Scientist: The target is a response regulatory domain-containing protein from a Betaproteobacteria bacterium.

Target sequence: MENTKVLVADVPEEDEKIRECLPDHELVFVRTLSDAIRALRANGYRLVVIGMHFDESRMFELLQYTKALPAYKDVPVICVQCLEMGLAEAVLKNMDDAVKALGGTAFVDLRDHALHFRSHCQFLEQLATGNTGLSPN

Starting minibinder: QKFNKRILLWIIILVILNEVKKSGKNIDYEYLVELLKVYLKKQGIGDKDIKMAIKIFKILFNKFKKK

This is the structural model for those sequences.
């Protein structure tokens, strides 16, 4: 039916986890800010996923750029962390606050191999389909 | 190494912004920017990346201050 292209700006180490969350979607992977900008200008994406470690940790830079583009005003941009880091919950909360302040949908933790991973994966899939109409948690 | 400093940079910026938000005081933006530049240079962050970080800091500062 529809073309549900998803731009994924992340490090290769996180690709498999993102594919696991979005198995039925066309994923376009970019590794640098320059390539991401070129991709955003060349195509219309239904969802943009940005990893915390993207291009030497330029997640916020790409987020800000994407939401400044008029064509992406209403396109969800979600930020994710798949690799384990010893970050306190307060730091994760601050990340989510900053992502939302820059116009992103949320900062989502995909590190958990248990139920949290699956519910966060389902959230990503809902955004990619555009079939939700819901607000984020 | 270099990427670790960038992750730490964002964590530190967010801590600073949270303190500005909690204080409720009208804090001199230009003073904070100069402190941030000096700090980032000490962390070995390149000039292009410092400029981008300051742009994002400005956006976040204005958004958090309005609360």
């Amino acid at each position: 039916m529809e073309n549900t292209k998803v731009l994924v700006a992340d490090v290769p180490e996180e690709d498999e986890k993102i594919r696991e969350c979005l198995p039925d979607h066309e994923l376009v992977f970019v590794r640098t800010l320059s390539d991401a900008i070129r991709a955003l200008r060349a195509n219309g994406y239904r969802l943009v996923v940005i990893g915390m470690h993207f291009d030497e940790s330029r997640m916020f830079e790409l987020l800000q750029y994407t939401k400044a583009l008029p064509a992406y005003k209403d396109v969800p941009v979600i930020c994710v962390q798949c690799l384990e880091m010893g970050l306190a919950e307060a730091v994760l909360k601050n990340m989510d606050d900053a992502v939302k302040a820059l116009g992103g949908t949320a900062f989502v933790d995909l590190r958990d191999h248990a139920l949290h991973f699956r519910s966060h994966c389902q959230f990503l899939e809902q955004l990619a389909t555009g079939n939700t109409g819901l607000s984020p948690n | 190494q270099k990427f670790n400093k960038r992750i730490l940079l964002w964590i530190i910026i967010l801590v600073i912004l949270n303190e500005v938000k909690k204080s409720g005081k009208n804090i001199d933006y230009e003073y904070l920017v100069e402190l941030l530049k000096v700090y980032l240079k000490k962390q070995g962050i390149g000039d292009k990346d410092i400029k981008m970080a300051i742009k994002i800091f400005k956006i976040l500062f204005n958004k958090f201050k309005k609360k």

Colleague: Every structure and effect on binding here comes from computation, not experiment.

Scientist: What does L14→F/L60→V do to the binder?

Colleague: The modelled interface deteriorates. L14, in helix 1, originally rests against target N94, M95 and A98, while L60, in helix 3, meets target A98 and L102. The variant has no reliable placement, and either mutation could be responsible.

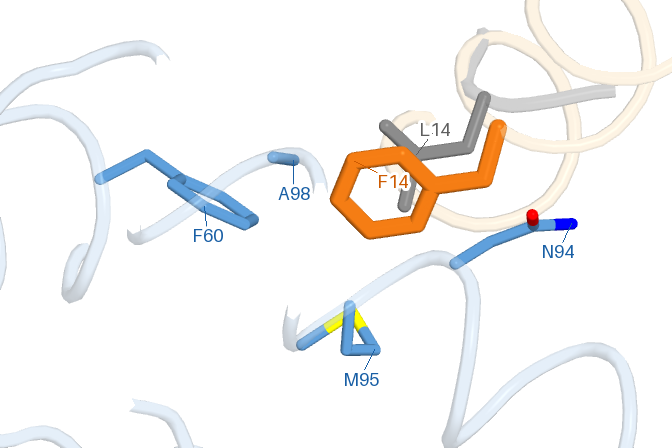
L14→F near target F60, N94, M95 and A98, with the old side chain gray, the new one orange and target residues blue. Throughout, dashed lines are the polar contacts of just the one model drawn; a bond that most other predictions lack is treated as absent in the text.

Scientist: And R6→Y/L14→V?

Colleague: Predicted binding is reduced. R6, in helix 1, lies against target E56 and the similarly charged R58. Tyrosine removes that possible repulsion, while valine shortens the reach at position 14. With the binding arrangement uncertain, their effects cannot be separated.

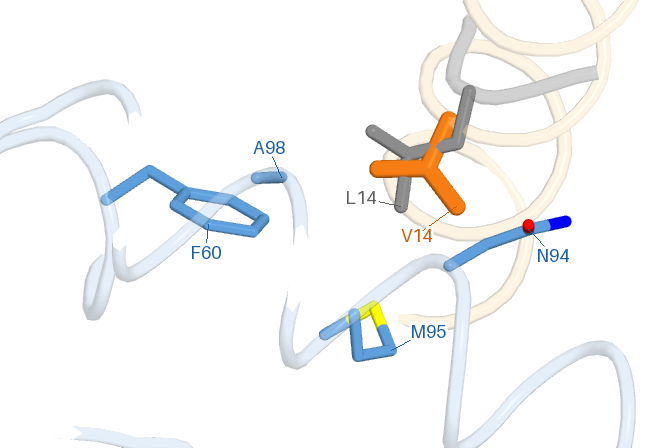
L14→V beside target F60, N94, M95 and A98.

Scientist: How about K2→L/L14→F?

Colleague: The modelled interface improves, making this the best design so far. K2, in the N-terminal loop, has no lasting contact, whereas leucine nestles against target H53, L83 and M85. F14 keeps the old leucine's partners, adds target V91 and makes a backbone hydrogen bond to N94. Both plausibly bury more nonpolar surface, though neither can claim sole credit.

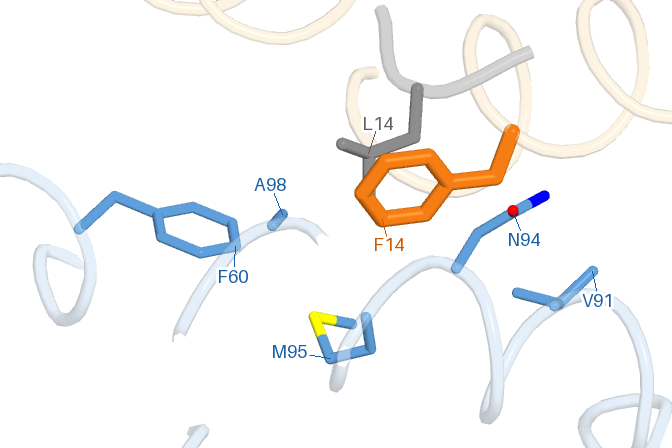
L14→F among target F60, V91, N94, M95 and A98.

Scientist: Building on that, what about I59→F in helix 3?

Colleague: It is inferior by the score. I59 only grazes target A101. The ring reaches target Q64 and L102, but the binder shifts, separating its L2 from target L83 and its F3 from target M85. Extra bulk here may cost packing elsewhere.

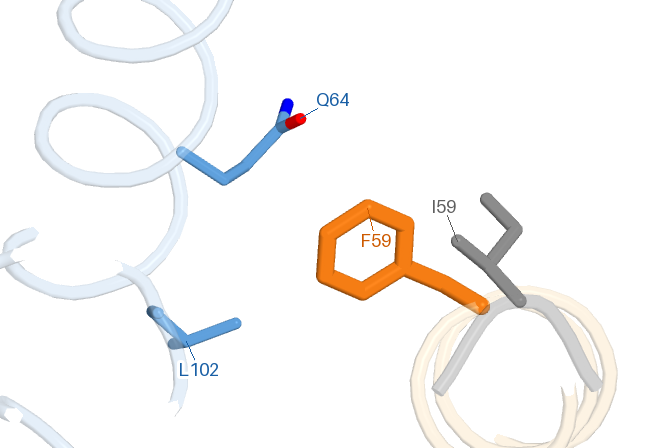
I59→F near target Q64 and L102, with the old binder laid onto the new pose.

Scientist: What happens with L2→I/R6→H?

Colleague: Predicted binding is greatly reduced, and the placement becomes unreliable. Isoleucine branches closer to the backbone and may fit L2's site poorly. Histidine may be too short to replace R6, which in the best design so far hydrogen-bonds to the backbone of target E56.

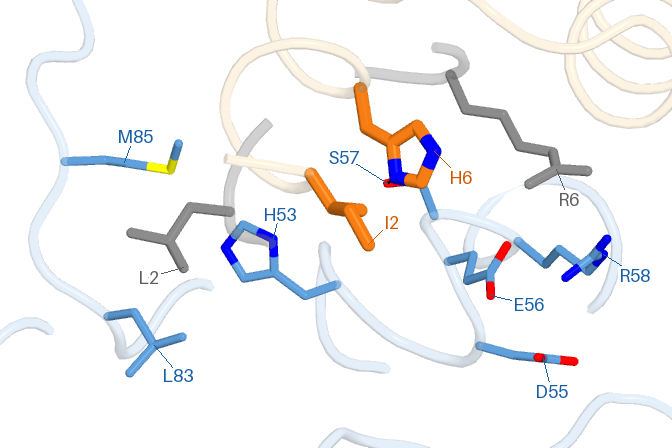
R6→H and L2→I with target H53, D55, E56, S57, R58, L83 and M85.

Scientist: And F3→L/N18→M?

Colleague: The pair is computed to be strongly unfavorable. F3, in the loop, leans on target M85, and N18, in helix 1, hydrogen-bonds to target N94. The variant gives up both an aromatic ring and a polar amide, but no dependable arrangement emerges to show which matters.

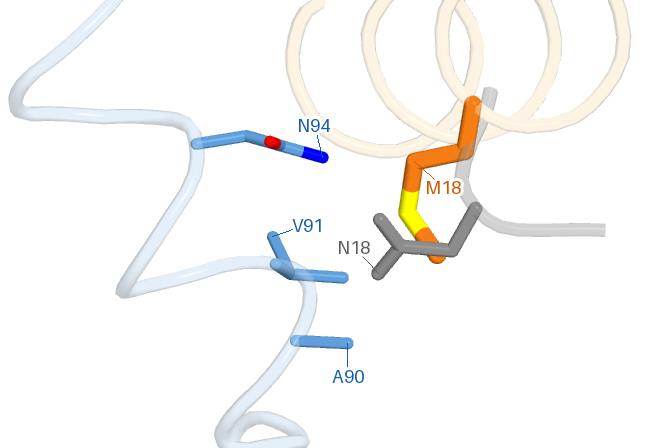
N18→M near target A90, V91 and N94.

Scientist: How does K55→M/L60→I fare in helix 3?

Colleague: The modelled interface deteriorates. Methionine touches target Q64 but loses lysine's hydrogen bond to it. I60 meets target D97 and A98, as L60 does. Elsewhere, binder K21 loses its hydrogen bond to target N94, and binder I56 leaves target L102, so the cost may be spread out.

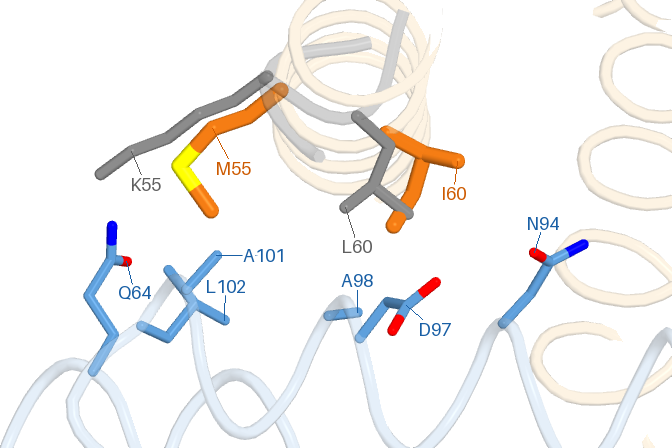
L60→I and K55→M with target Q64, N94, D97, A98, A101 and L102.

Scientist: What about I59→P/K63→M?

Colleague: It is far inferior by the score. Both original residues just brush target A101. M63 reaches target L102, but P59 has no stable partner, and the binder moves, losing F14's backbone hydrogen bond. Proline lacks a backbone amide hydrogen and may disrupt helix 3.

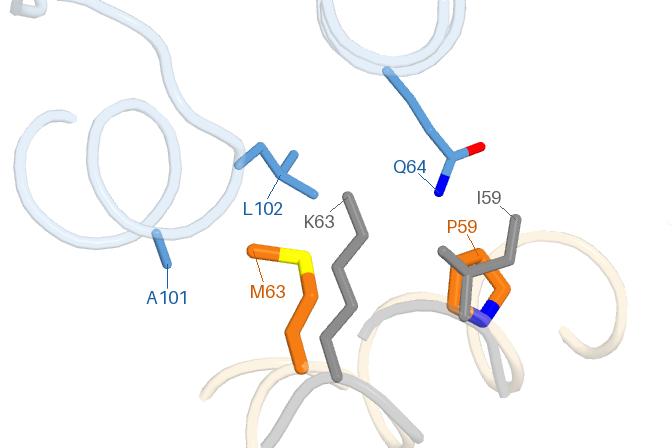
K63→M and I59→P near target Q64, A101 and L102, with the old binder laid onto the new pose.

Scientist: And K63→R alone?

Colleague: Predicted binding is essentially unchanged, so K63 stays. Arginine keeps the positive charge and sits more fully against target A101, apparently adding little at this edge of the interface.

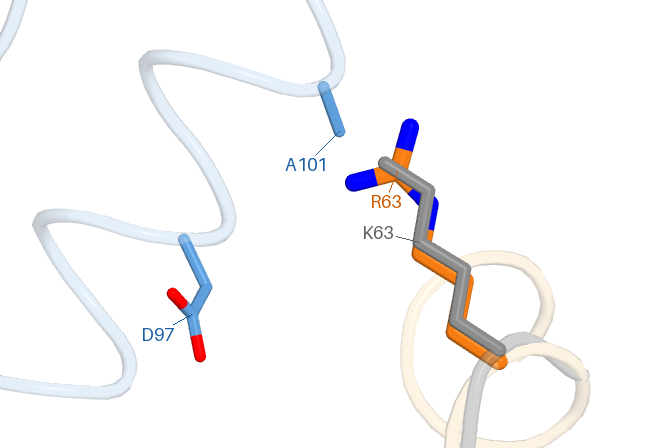
K63→R beside target D97 and A101.

Scientist: What comes of N18→S/L60→A?

Colleague: The modelled interface deteriorates sharply. Serine preserves the hydrogen bond to target N94, but alanine loses leucine's hold on target D97 and A98 and only skims A101 and L102. Binder F14 also loses contact with target N94. Missing bulk at position 60 is a likely contributor, though it is not isolated.

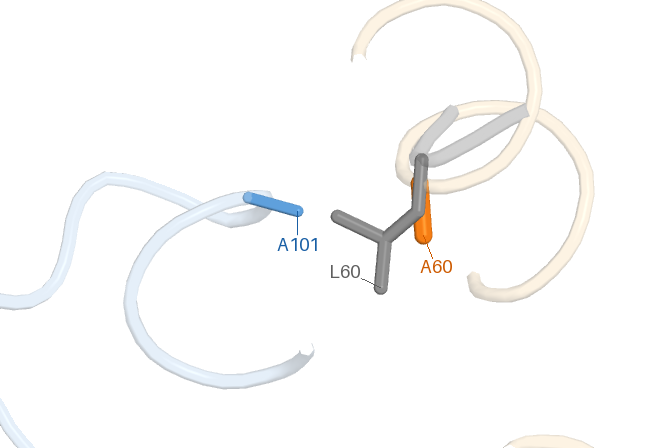
L60→A near target A101, with the old binder laid onto the new pose.

Scientist: How about L2→N/F14→H?

Colleague: That is computed to be highly unfavorable, with no trustworthy placement. Both mutations make a hydrophobic side chain more polar, which probably suits neither the patch around target M85 nor the one around M95 and A98.

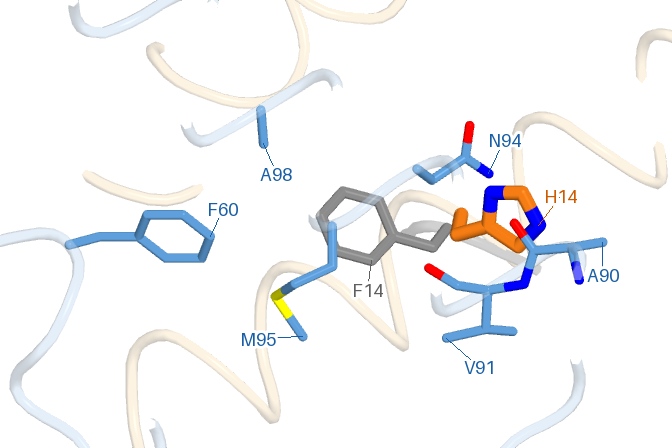
F14→H with target F60, A90, V91, N94, M95 and A98, with the variant laid onto the earlier design's pose.

Scientist: And L2→N/K21→R?

Colleague: Predicted binding is much reduced. Asparagine loses L2's contacts with target H53, L83 and M85. In helix 1, R21 retains lysine's hydrogen bond to target N94 and forms a salt bridge with D97, but approaches the positive K93. Since both variants carrying N2 fare badly, lost loop packing is a reasonable suspect.

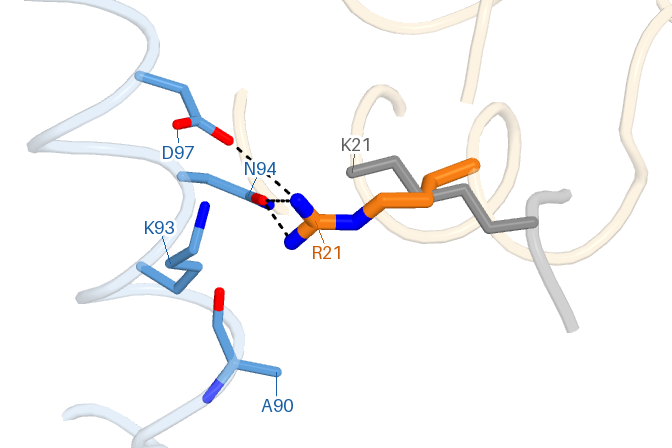
K21→R near target A90, K93, N94 and D97.

Scientist: What does I7→L/L17→M do in helix 1?

Colleague: It is superior by the score and becomes the best design so far. L7 touches target S57 and M85 more lightly than I7 does, and brushes H53. Flexible M17 settles against target N94, which L17 hardly reaches. Binder N18 loses its hydrogen bond, but binder L2, N4 and F14 gain target V11, E56 and F60, respectively. The benefit may come from this broader adjustment.

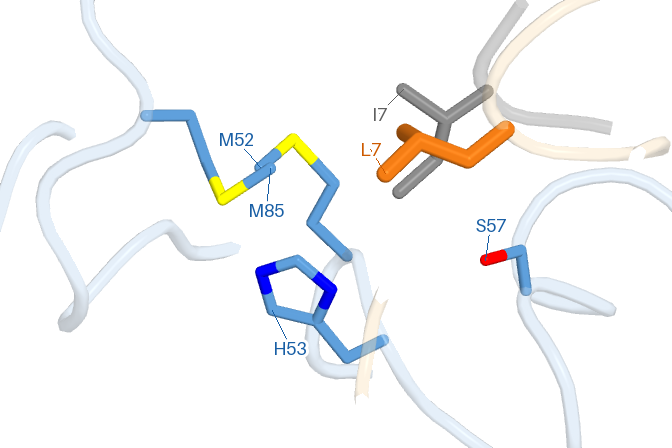
I7→L beside target M52, H53, S57 and M85.

Scientist: And M52→L in the binder's helix 3?

Colleague: Predicted binding is improved, so this is now the best design so far. Leucine keeps methionine's contacts with target F60 and E61 but drops Q64. Binder K55 also loses its hydrogen bond to target Q64, and binder F14 leaves target V91. These losses do not explain the gain, although the less flexible leucine may fit target F60 better.

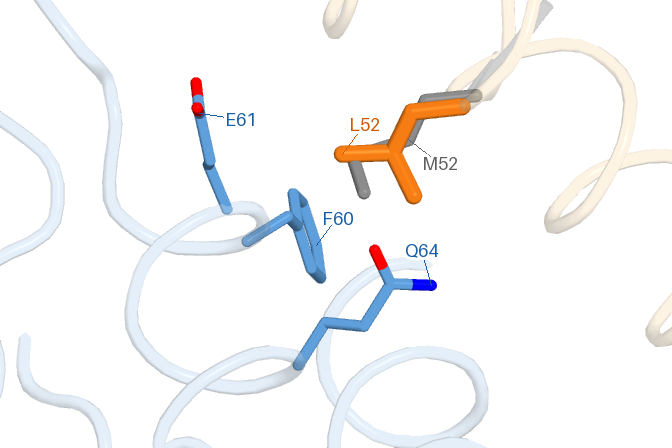
Binder M52→L with target F60, E61 and Q64.

Scientist: What about L7→K/I59→M?

Colleague: The modelled interface deteriorates markedly. K7 hydrogen-bonds to target H53 and lies against M85, where L7 makes only light contact. M59 extends beyond isoleucine's reach to engage target A101 and L102. However, binder M17 leaves target N94, binder L60 leaves A98, and binder K21 loses its salt bridge to D97. Those losses, or a charge beside nonpolar M85, may outweigh the additions.

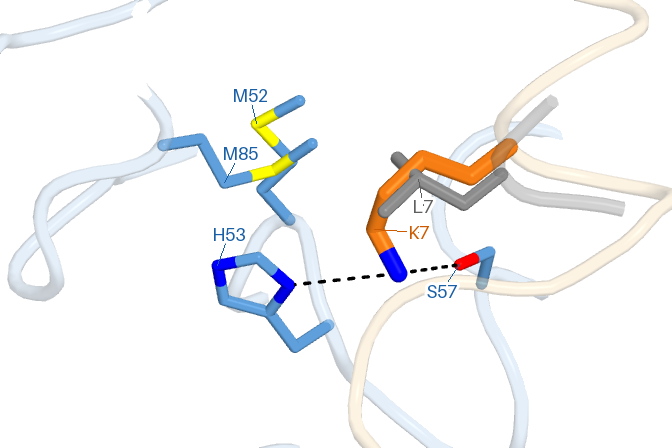
L7→K near target M52, H53, S57 and M85.

Scientist: And V15→E in helix 1?

Colleague: Predicted binding is about the same, so V15 stays. The longer glutamate rests on target V91, which valine scarcely meets, and binder F14 regains that contact too. A nonpolar neighbor offers the charge no partner, perhaps offsetting the added packing.

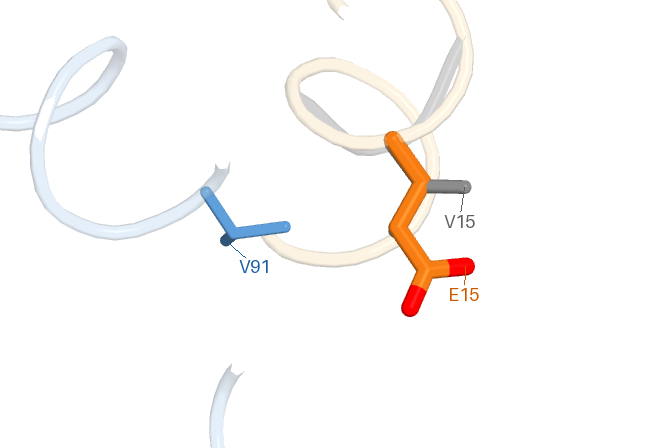
V15→E beside target V91.

Scientist: Which design is best overall?

Colleague: The one carrying K2→L/I7→L/L14→F/L17→M/M52→L. It is far superior to the start by the score, and its interface is predicted with confidence.

Final sequence: QLFNKRLLLWIIIFVIMNEVKKSGKNIDYEYLVELLKVYLKKQGIGDKDIKLAIKIFKILFNKFKKK

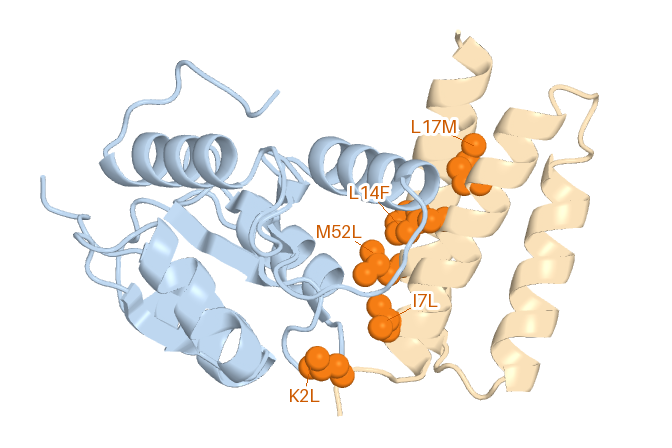
The whole final complex, with the target pale blue, the binder pale orange and side chains that differ from the start as orange spheres.

Scientist: So what does this target want from a binder?

Colleague: The predictions favor a hydrophobic core, with binder W10, F14, L52 and I56 around target F60, and F14 also covering M95 and A98. Binder L2 anchors the loop at target V11 and H53, binder I11 meets target L87, and binder L60 lies against target D97 and A98. Leucine at position 52 is the only gain isolated by a single mutation.

Around that core, the favored design has polar side chains. Binder N4 and R6 hydrogen-bond to target S57 and the E56 backbone, respectively. Binder K21, beside M17, engages target N94 and D97, and binder K48 pairs with target E61.

The predictions argue against phenylalanine at binder position 59. More tentatively, because those mutations come in pairs, they disfavor polar residues at 2 and 14, lysine at 7, proline at 59, and smaller or beta-branched replacements for L60. An added contact is not enough by itself, especially when it comes at the expense of packing elsewhere.